Engineer: The target is a Fic family protein from unclassified Paraflavitalea.

Target sequence: MAEMHAQLAQHIMPAHCLGKLRNQNMYVTTKDGRIEYVAASPFEISAEMDKFYADLERLLDAKMSISEAFYFASMVHLVFVKIHPWNDGNGRSARLLEKWFLAEKLGPQAWFLQSEKFYYLHHDTYYTNIRALGLEYPSLDYTKSFPFALMLPNSVLHSE

Starting minibinder sequence: MKTIKEIIKDLEMRLFFSKTEIKVVKKWGKEIYGEGNENLQIKIAKKRVKELKKLIKEAKKEL

The two are predicted to dock like this:
């Protein structure tokens, strides 16, 4: 299962986003130890990542407008962090995957977007928007994802 | 701290992406959001579009 999953990931995801699948329950926490959200259980990870890779492959093949590419890039990021499939580096991988998706859709200039800086500067809002979907993975409500989805286009516009 | 022009720009960006959300959910809903949630997501986004249009109209009176 883990080996087959890694082979699928290598065909779809850029190598620098790959990590080692976790086999333990994991909480994402603030620096002071409060729980932001609970990641997918280790028993769910393989199935959730298979679905994620399948959805990602379809999105990569699809023709998209610029706004659709921004929307889906933000959703790719959000879904990945909620699954939290690696032992470490999930946030970094999600932010890189977001930019990679934009680059695939819009061209290599997307790599120069300051989205990572924006998420860092708005760290509390970032986790608030992720937490809005719910605490527990099986009961996530993606109808509440819009505030998160706005962060990526806001990082480009910087209207403050 | 925000100027009225900055507020309008923010509202217009929110309106634009709310319309984008409706479009993508209509085209991709079951595949992206899971079965059963696509109609609710569209309803929420359409309500947001209506409210944002009202707020933009009101904000432009302050220019």
């Amino acid at each position: 299962m883990a080996e087959m999953h890694a082979q699928l990931a290598q065909h779809i995801m850029p190598a620098h986003c790959l990590g080692k699948l976790r086999n333990q329950n994991m909480y994402v926490t603030t620096k002071d130890g409060r729980i932001e959200y609970v990641a997918a259980s280790p028993f769910e990870i393989s199935a959730e990542m298979d679905k994620f890779y399948a959805d990602l492959e379809r999105l990569l093949d699809a023709k998209m407008s610029i706004s659709e590419a921004f929307y889906f890039a933000s959703m790719v990021h959000l879904v990945f962090v909620k699954i939290h499939p690696w032992n470490d580096g999930n946030g970094r991988s999600a932010r890189l995957l977001e930019k990679w998706f934009l680059a695939e859709k819009l061209g290599p200039q997307a790599w120069f977007l300051q989205s990572e800086k924006f998420y860092y500067l708005h760290h509390d809002t970032y986790y608030t928007n992720i937490r809005a979907l719910g605490l527990e993975y099986p009961s996530l409500d993606y109808t509440k994802s819009f505030p998160f989805a706005l962060m990526l286009p806001n990082s480009v516009l910087h209207s403050e | 701290m925000k100027t009225i022009k900055e507020i309008i720009k923010d509202l217009e960006m929110r309106l634009f992406f709310s319309k984008t959300e409706i479009k993508v959910v209509k085209k991709w809903g079951k595949e992206i959001y899971g079965e059963g949630n696509e109609n609710l997501q569209i309803k929420i986004a359409k309500k947001r579009v209506k409210e944002l249009k009202k707020l933009i109209k009101e904000a432009k009176k302050e220019l």

Analyst: All structures and binding outcomes here are computed predictions, not measurements.

Engineer: The first round is Glu21Trp, in the binder's first helix, where the glutamate rests against the target's Tyr71. What happens?

Analyst: The variant is far less likely to bind, by the model, and has no reliable placement on the target. The bulky indole may not fit beside Tyr71, or the glutamate's polar end may be needed there.

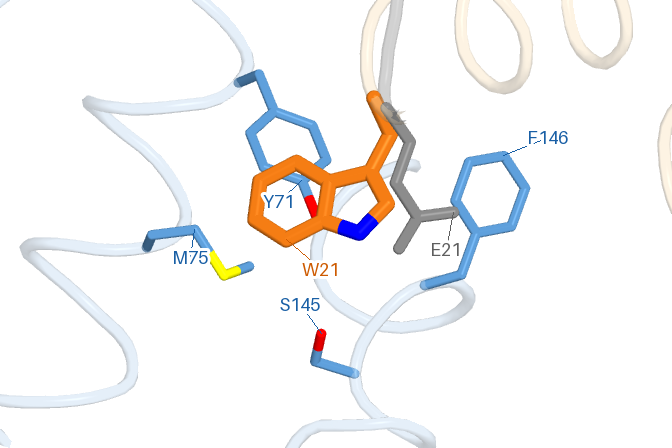
Glu21Trp near target Tyr71 and Phe146, with the old side chain gray, the new one orange and target residues blue. Only one of the repeated predictions is pictured each time, with dashes for its possible hydrogen bonds; the description keeps to bonds found in a majority of the models.

Engineer: What about Arg48Trp, in the second helix? That arginine lies against the target's Phe146.

Analyst: Expect a much weaker binder, with no dependable pose. Arginine can bend to lay its chain or charged tip against an aromatic ring, which a rigid tryptophan may be unable to copy.

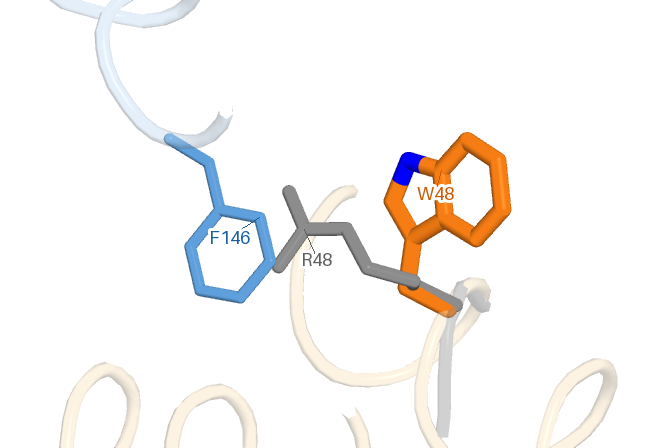
Arg48Trp beside target Phe146.

Engineer: Next come Asp10Ser, Phe17Met and Val24Phe. Asp10 grazes target Asn154, Phe17 sits among target Ser67, Phe70, Phe146, Leu150 and Pro153, and Val24 meets target Glu68, Tyr71 and Phe72.

Analyst: By the model, binding becomes far less likely, and no clear complex emerges. Losing the ring at 17 could loosen a hydrophobic cluster, and adding one at 24 could crowd the target, but their effects cannot be separated.

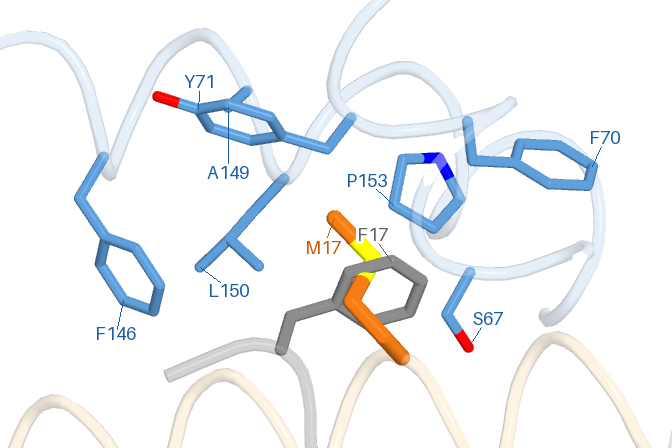
Phe17Met among target Phe70, Phe146, Leu150 and Pro153.

Engineer: And Glu6Asp, Phe16Gly and Glu21Lys? Glu6 has no lasting contact, Phe16 leans on target Ser67, and Glu21 on target Tyr71.

Analyst: This is expected to be a far weaker binder, and its position is uncertain. Glycine removes a contact and tends to destabilize helices, while lysine reverses the charge at 21. Either could be responsible.

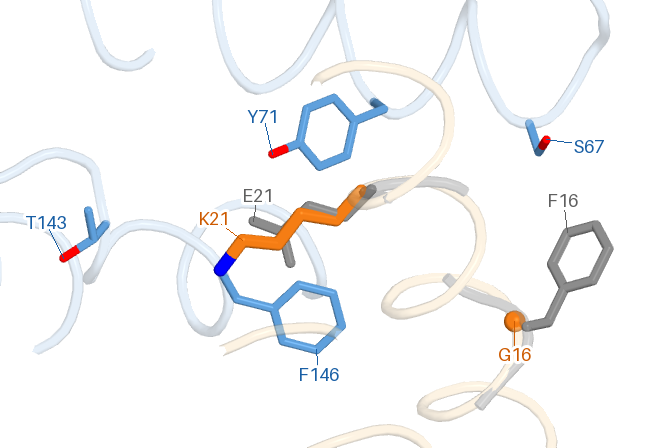
Glu21Lys and Phe16Gly with target Ser67, Tyr71 and Phe146.

Engineer: This round combines Val24Ser, Tyr33Lys and Leu40Phe. Val24 touches target Glu68, Tyr71 and Phe72, Tyr33 hydrogen-bonds to that same Tyr71, and Leu40 contacts target Thr143.

Analyst: The model finds it much less likely to bind and cannot place it reliably. Polar serine and charged lysine may both be poor partners for this aromatic surface, though the larger residue at 40 could also contribute.

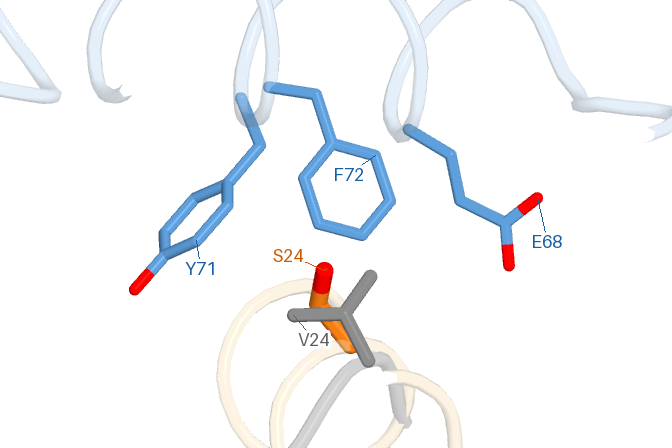
Val24Ser facing target Glu68, Tyr71 and Phe72.

Engineer: What does Val24Glu do alone, replacing the valine against target Glu68, Tyr71 and Phe72?

Analyst: A much weaker binder is expected, without a trustworthy pose. The carboxylate would probably be partly buried against aromatic rings and repelled by Glu68, which suggests this position needs a nonpolar side chain.

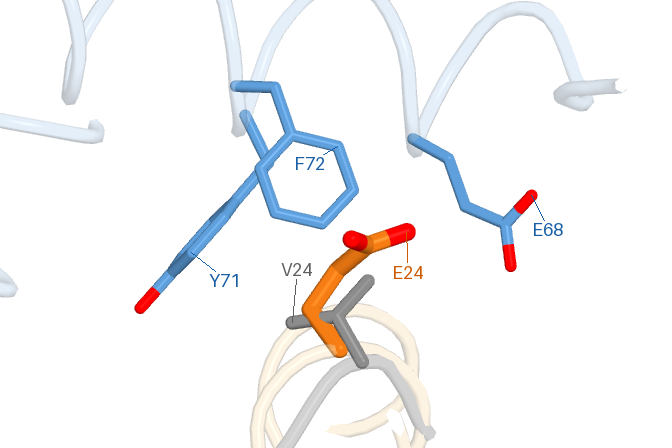
Val24Glu facing target Glu68, Tyr71 and Phe72.

Engineer: Now take Lys2Glu, Phe16Gly and Val24Phe. Lys2 is in a loop with no regular target contact, Phe16 touches target Ser67, and Val24 faces target Glu68, Tyr71 and Phe72.

Analyst: The predicted chance of binding falls sharply, and the complex is unresolved. Phe16Gly and Val24Phe have each appeared in another poor combination, so both are suspect, but neither is isolated. The starting design remains the baseline.

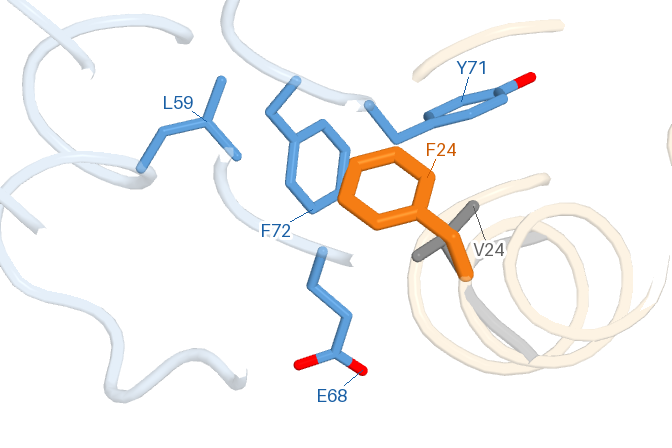
Val24Phe with target Leu59, Glu68, Tyr71 and Phe72.

Engineer: How about Met13Phe? This first-helix methionine lies on target Leu150, Pro153 and Leu157.

Analyst: That design is more likely to bind, by the model, and becomes the baseline. Phe13 keeps the same partners, and its flat, rigid ring probably covers this hydrophobic patch better than flexible methionine. Binder Phe17 gains target Tyr71 and Ala149 while leaving Ser67. Binder Ser18 reaches target Phe146, and binder Glu31 stops packing against target Arg58.

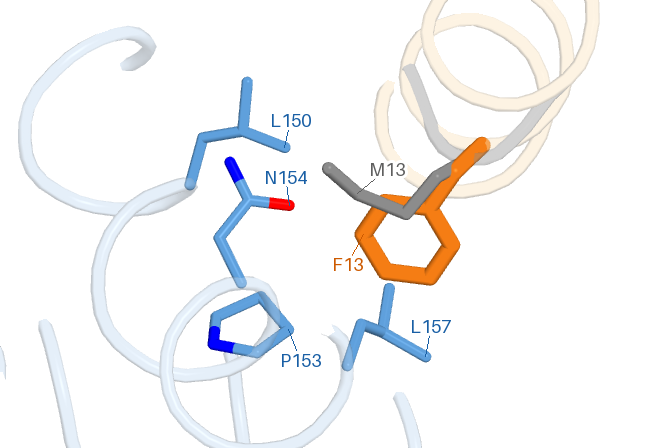
Met13Phe against target Leu150, Pro153 and Leu157.

Engineer: Next are Arg14Thr and Val24Ala. Arg14 rests on target Leu150, and Val24 on target Glu68, Tyr71 and Phe72.

Analyst: The pair is expected to make a stronger binder, so both edits enter the baseline. Thr14 touches target Phe146 instead, and Ala24 keeps Tyr71 and Phe72 but loses Glu68. Binder Val25, Lys27 and Glu31 now pack against target Tyr71, Glu68 and Arg58, respectively. Smaller side chains may let the helix settle closer, though neither edit can take the credit alone. A small, nonpolar preference at 24 would fit the results with phenylalanine, serine and glutamate too.

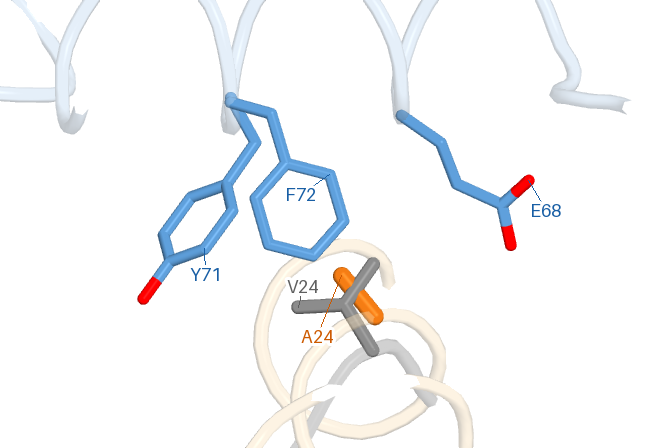
Val24Ala beside target Glu68, Tyr71 and Phe72.

Engineer: What of Ser18His with Trp28Leu? Ser18 touches target Phe146, while Trp28 spans target Leu59, Ala62, Met64 and Phe72.

Analyst: Binding is far less likely than for the baseline, by the model, which gives no firm pose. Leucine probably cannot fill the space tryptophan covers, and histidine may be too large beside Phe146. One or both could matter.

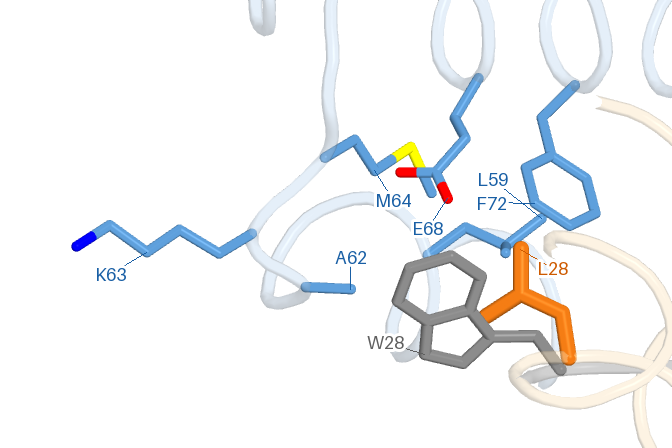
Trp28Leu near target Leu59, Ala62, Met64 and Phe72.

Engineer: Then come Ser18Thr, Tyr33Phe and Gln41Met. Ser18 contacts target Phe146. Tyr33 hydrogen-bonds to target Tyr71 and lies against Met75 and Tyr142. Gln41 touches target Thr143 and hydrogen-bonds to Ser145 and the backbone of Tyr142 and Thr143.

Analyst: A stronger binder is expected, and all three carry forward. Thr18 stays on Phe146, Phe33 keeps Met75 and Tyr142, and Met41 lies along Tyr142 and Thr143. The hydrogen bonds from 33 and 41 disappear. Binder Glu21 trades a hydrogen bond to target Tyr71 for contact with Phe146, binder Ile32 gains a backbone hydrogen bond to target Lys51, and binder Lys27 loses its packing against target Glu68. Nonpolar contact may be worth more here than polar groups that must shed water to bond, though the edits are only judged together.

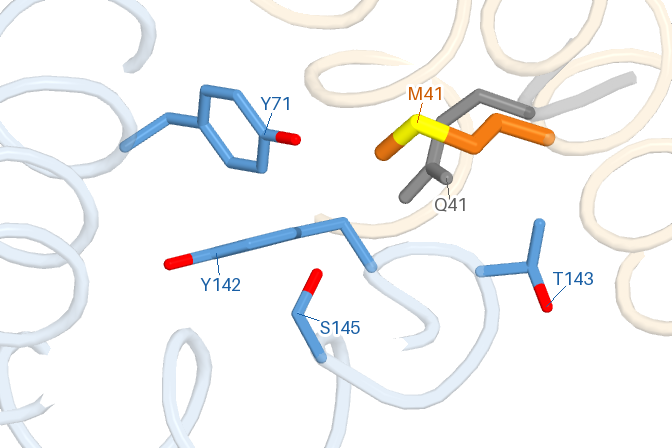
Gln41Met with target Tyr71, Tyr142, Thr143 and Ser145.

Engineer: What about Glu12Lys and Asn37Met? Glu12 makes no consistent contact, and Asn37 only brushes target Thr143.

Analyst: The design is about as likely to bind, by the model, so the baseline stays. Lys12 remains free of the target. Met37 reaches target Tyr142, but binder Leu40 loses Thr143, so the changes may offset each other.

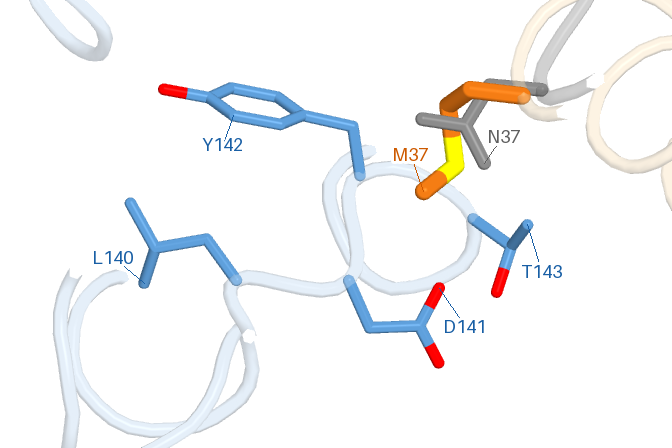
Asn37Met near target Asp141, Tyr142 and Thr143.

Engineer: This round has Phe17Val, Ile32Gly and Met41Phe. Phe17 nestles among target Phe70, Tyr71, Phe146, Ala149, Leu150 and Pro153. Ile32 touches target Asp55, Leu59 and Phe72, with its backbone bonded to Lys51. Met41 lies on target Tyr142 and Thr143.

Analyst: It is expected to be a far weaker binder, with no convincing placement. Valine and glycine would strip hydrophobic bulk from well-packed sites, and phenylalanine may fit poorly at 41. Both replacements of Phe17 fare badly, but each comes with other edits.

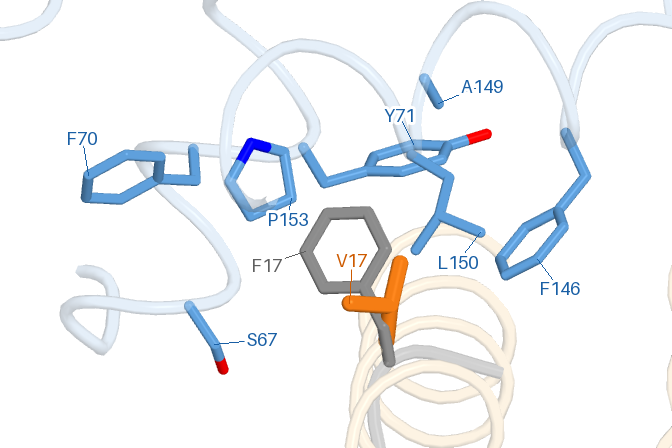
Phe17Val among target Phe70, Tyr71, Phe146 and Leu150.

Engineer: And Leu55Gln with Glu62Leu? Both are in the binder's second helix, without steady target contacts.

Analyst: The predicted likelihood of binding is essentially unchanged, and neither is kept. The new side chains also stay clear of the target, which probably explains why their polarity matters little.

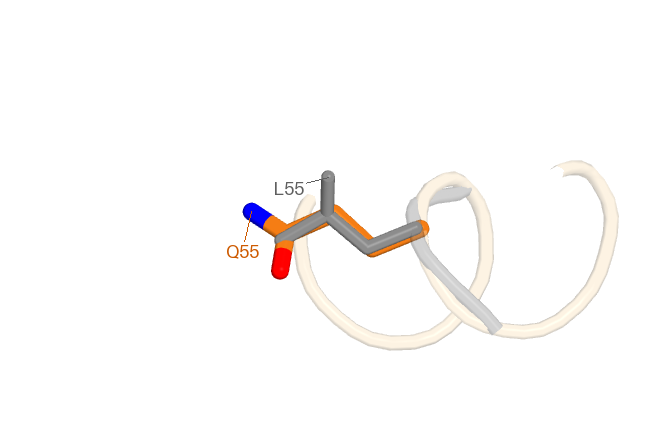
Leu55Gln, with no target residue close enough to be drawn.

Engineer: Next are Asp10Glu, Asn37Met and Leu40Ala. Asp10 now hydrogen-bonds to target His158, Asn37 skims target Thr143, and Leu40 rests against it.

Analyst: Expect a binder about as strong as the baseline, which stands. Glu10 touches His158 without the hydrogen bond, Met37 meets target Asp141 and Tyr142, and Ala40 hardly reaches Thr143. These seem to be peripheral contacts that can be exchanged at little cost.

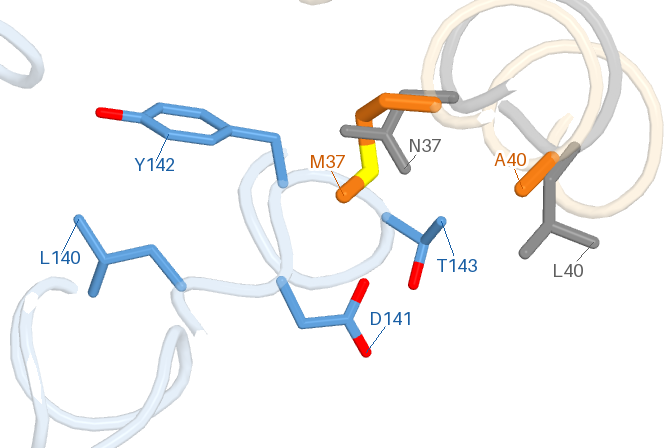
Asn37Met and Leu40Ala near target Asp141, Tyr142 and Thr143.

Engineer: What if Leu40Ala is paired with Glu62Leu? Leu40 contacts target Thr143, and Glu62 has no target partner.

Analyst: The model makes it neither more nor less likely to bind, so the baseline holds. Ala40 just grazes Thr143, and Leu62 makes no lasting contact. With no Met37 to compensate, this suggests Leu40 contributes little.

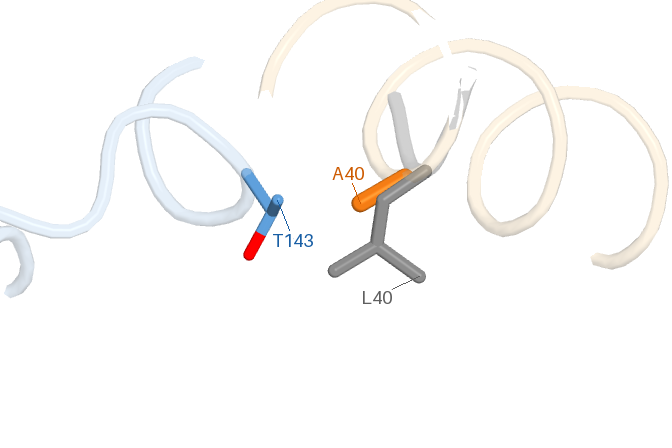
Leu40Ala beside target Thr143.

Engineer: And Asp10Glu together with Leu40Ala and Glu62Leu? Asp10 bonds to target His158, Leu40 touches target Thr143, and Glu62 is off the interface.

Analyst: Expected strength is about the same, and the edits are not adopted. Glu10 has no steady contact this time, Ala40 scarcely meets Thr143, and Leu62 stays clear. The bond to His158 appears dispensable.

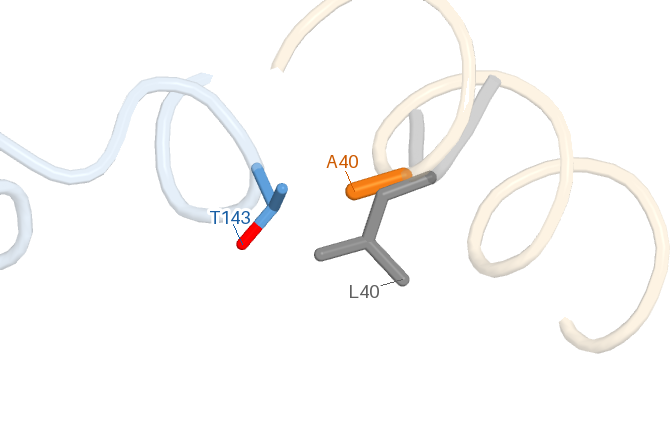
Leu40Ala next to target Thr143.

Engineer: Which design is best overall?

Analyst: The baseline carrying Met13Phe, Arg14Thr, Ser18Thr, Val24Ala, Tyr33Phe and Gln41Met. By the model, it is far more likely to bind than the start, and its interface is confidently predicted.

Final sequence: MKTIKEIIKDLEFTLFFTKTEIKAVKKWGKEIFGEGNENLMIKIAKKRVKELKKLIKEAKKEL

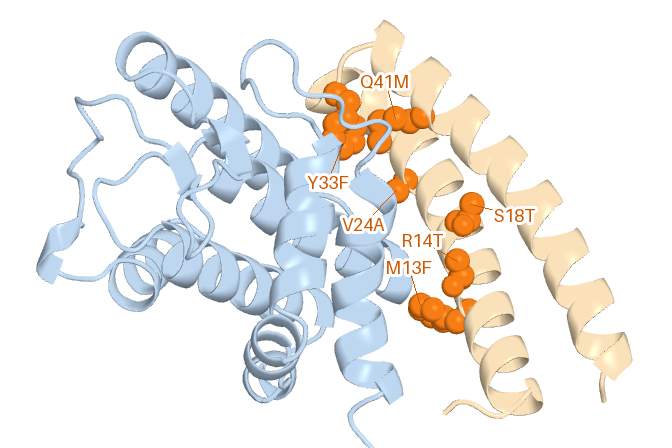
The final complex, with the target pale blue, the binder pale orange and side chains that differ from the start as orange spheres.

Engineer: So what does this target want from a binder?

Analyst: The predictions favor a largely hydrophobic face along the first helix. Binder Phe13 covers target Leu150, Pro153 and Leu157, and is the only gain traced to a single edit. Binder Phe17 sits among target Phe70, Tyr71 and Phe146, while binder Trp28 and Ile32 cover target Leu59 and Phe72. Between these large side chains, position 24 appears to need something small and nonpolar, and compact threonines at 14 and 18 suit target Phe146. Binder Phe33 and Met41 add nonpolar contact around target Tyr142.

Among polar residues, the predictions favor keeping binder Glu21 and Arg48 beside target Phe146. Binder Thr20 hydrogen-bonds to target Ser67, and binder Lys27 and Glu31 form salt bridges with target Glu68 and Arg58, though no round tests those positions.

They argue against tryptophan at 21 or 48 and glutamate at 24. Less certainly, since the evidence comes from combinations, they disfavor bulk or serine at 24, lysine at 21 or 33, and shrinking 16, 17, 28 or 32. The edits tried at 10, 12, 37, 40, 55 and 62 make little predicted difference in the later rounds.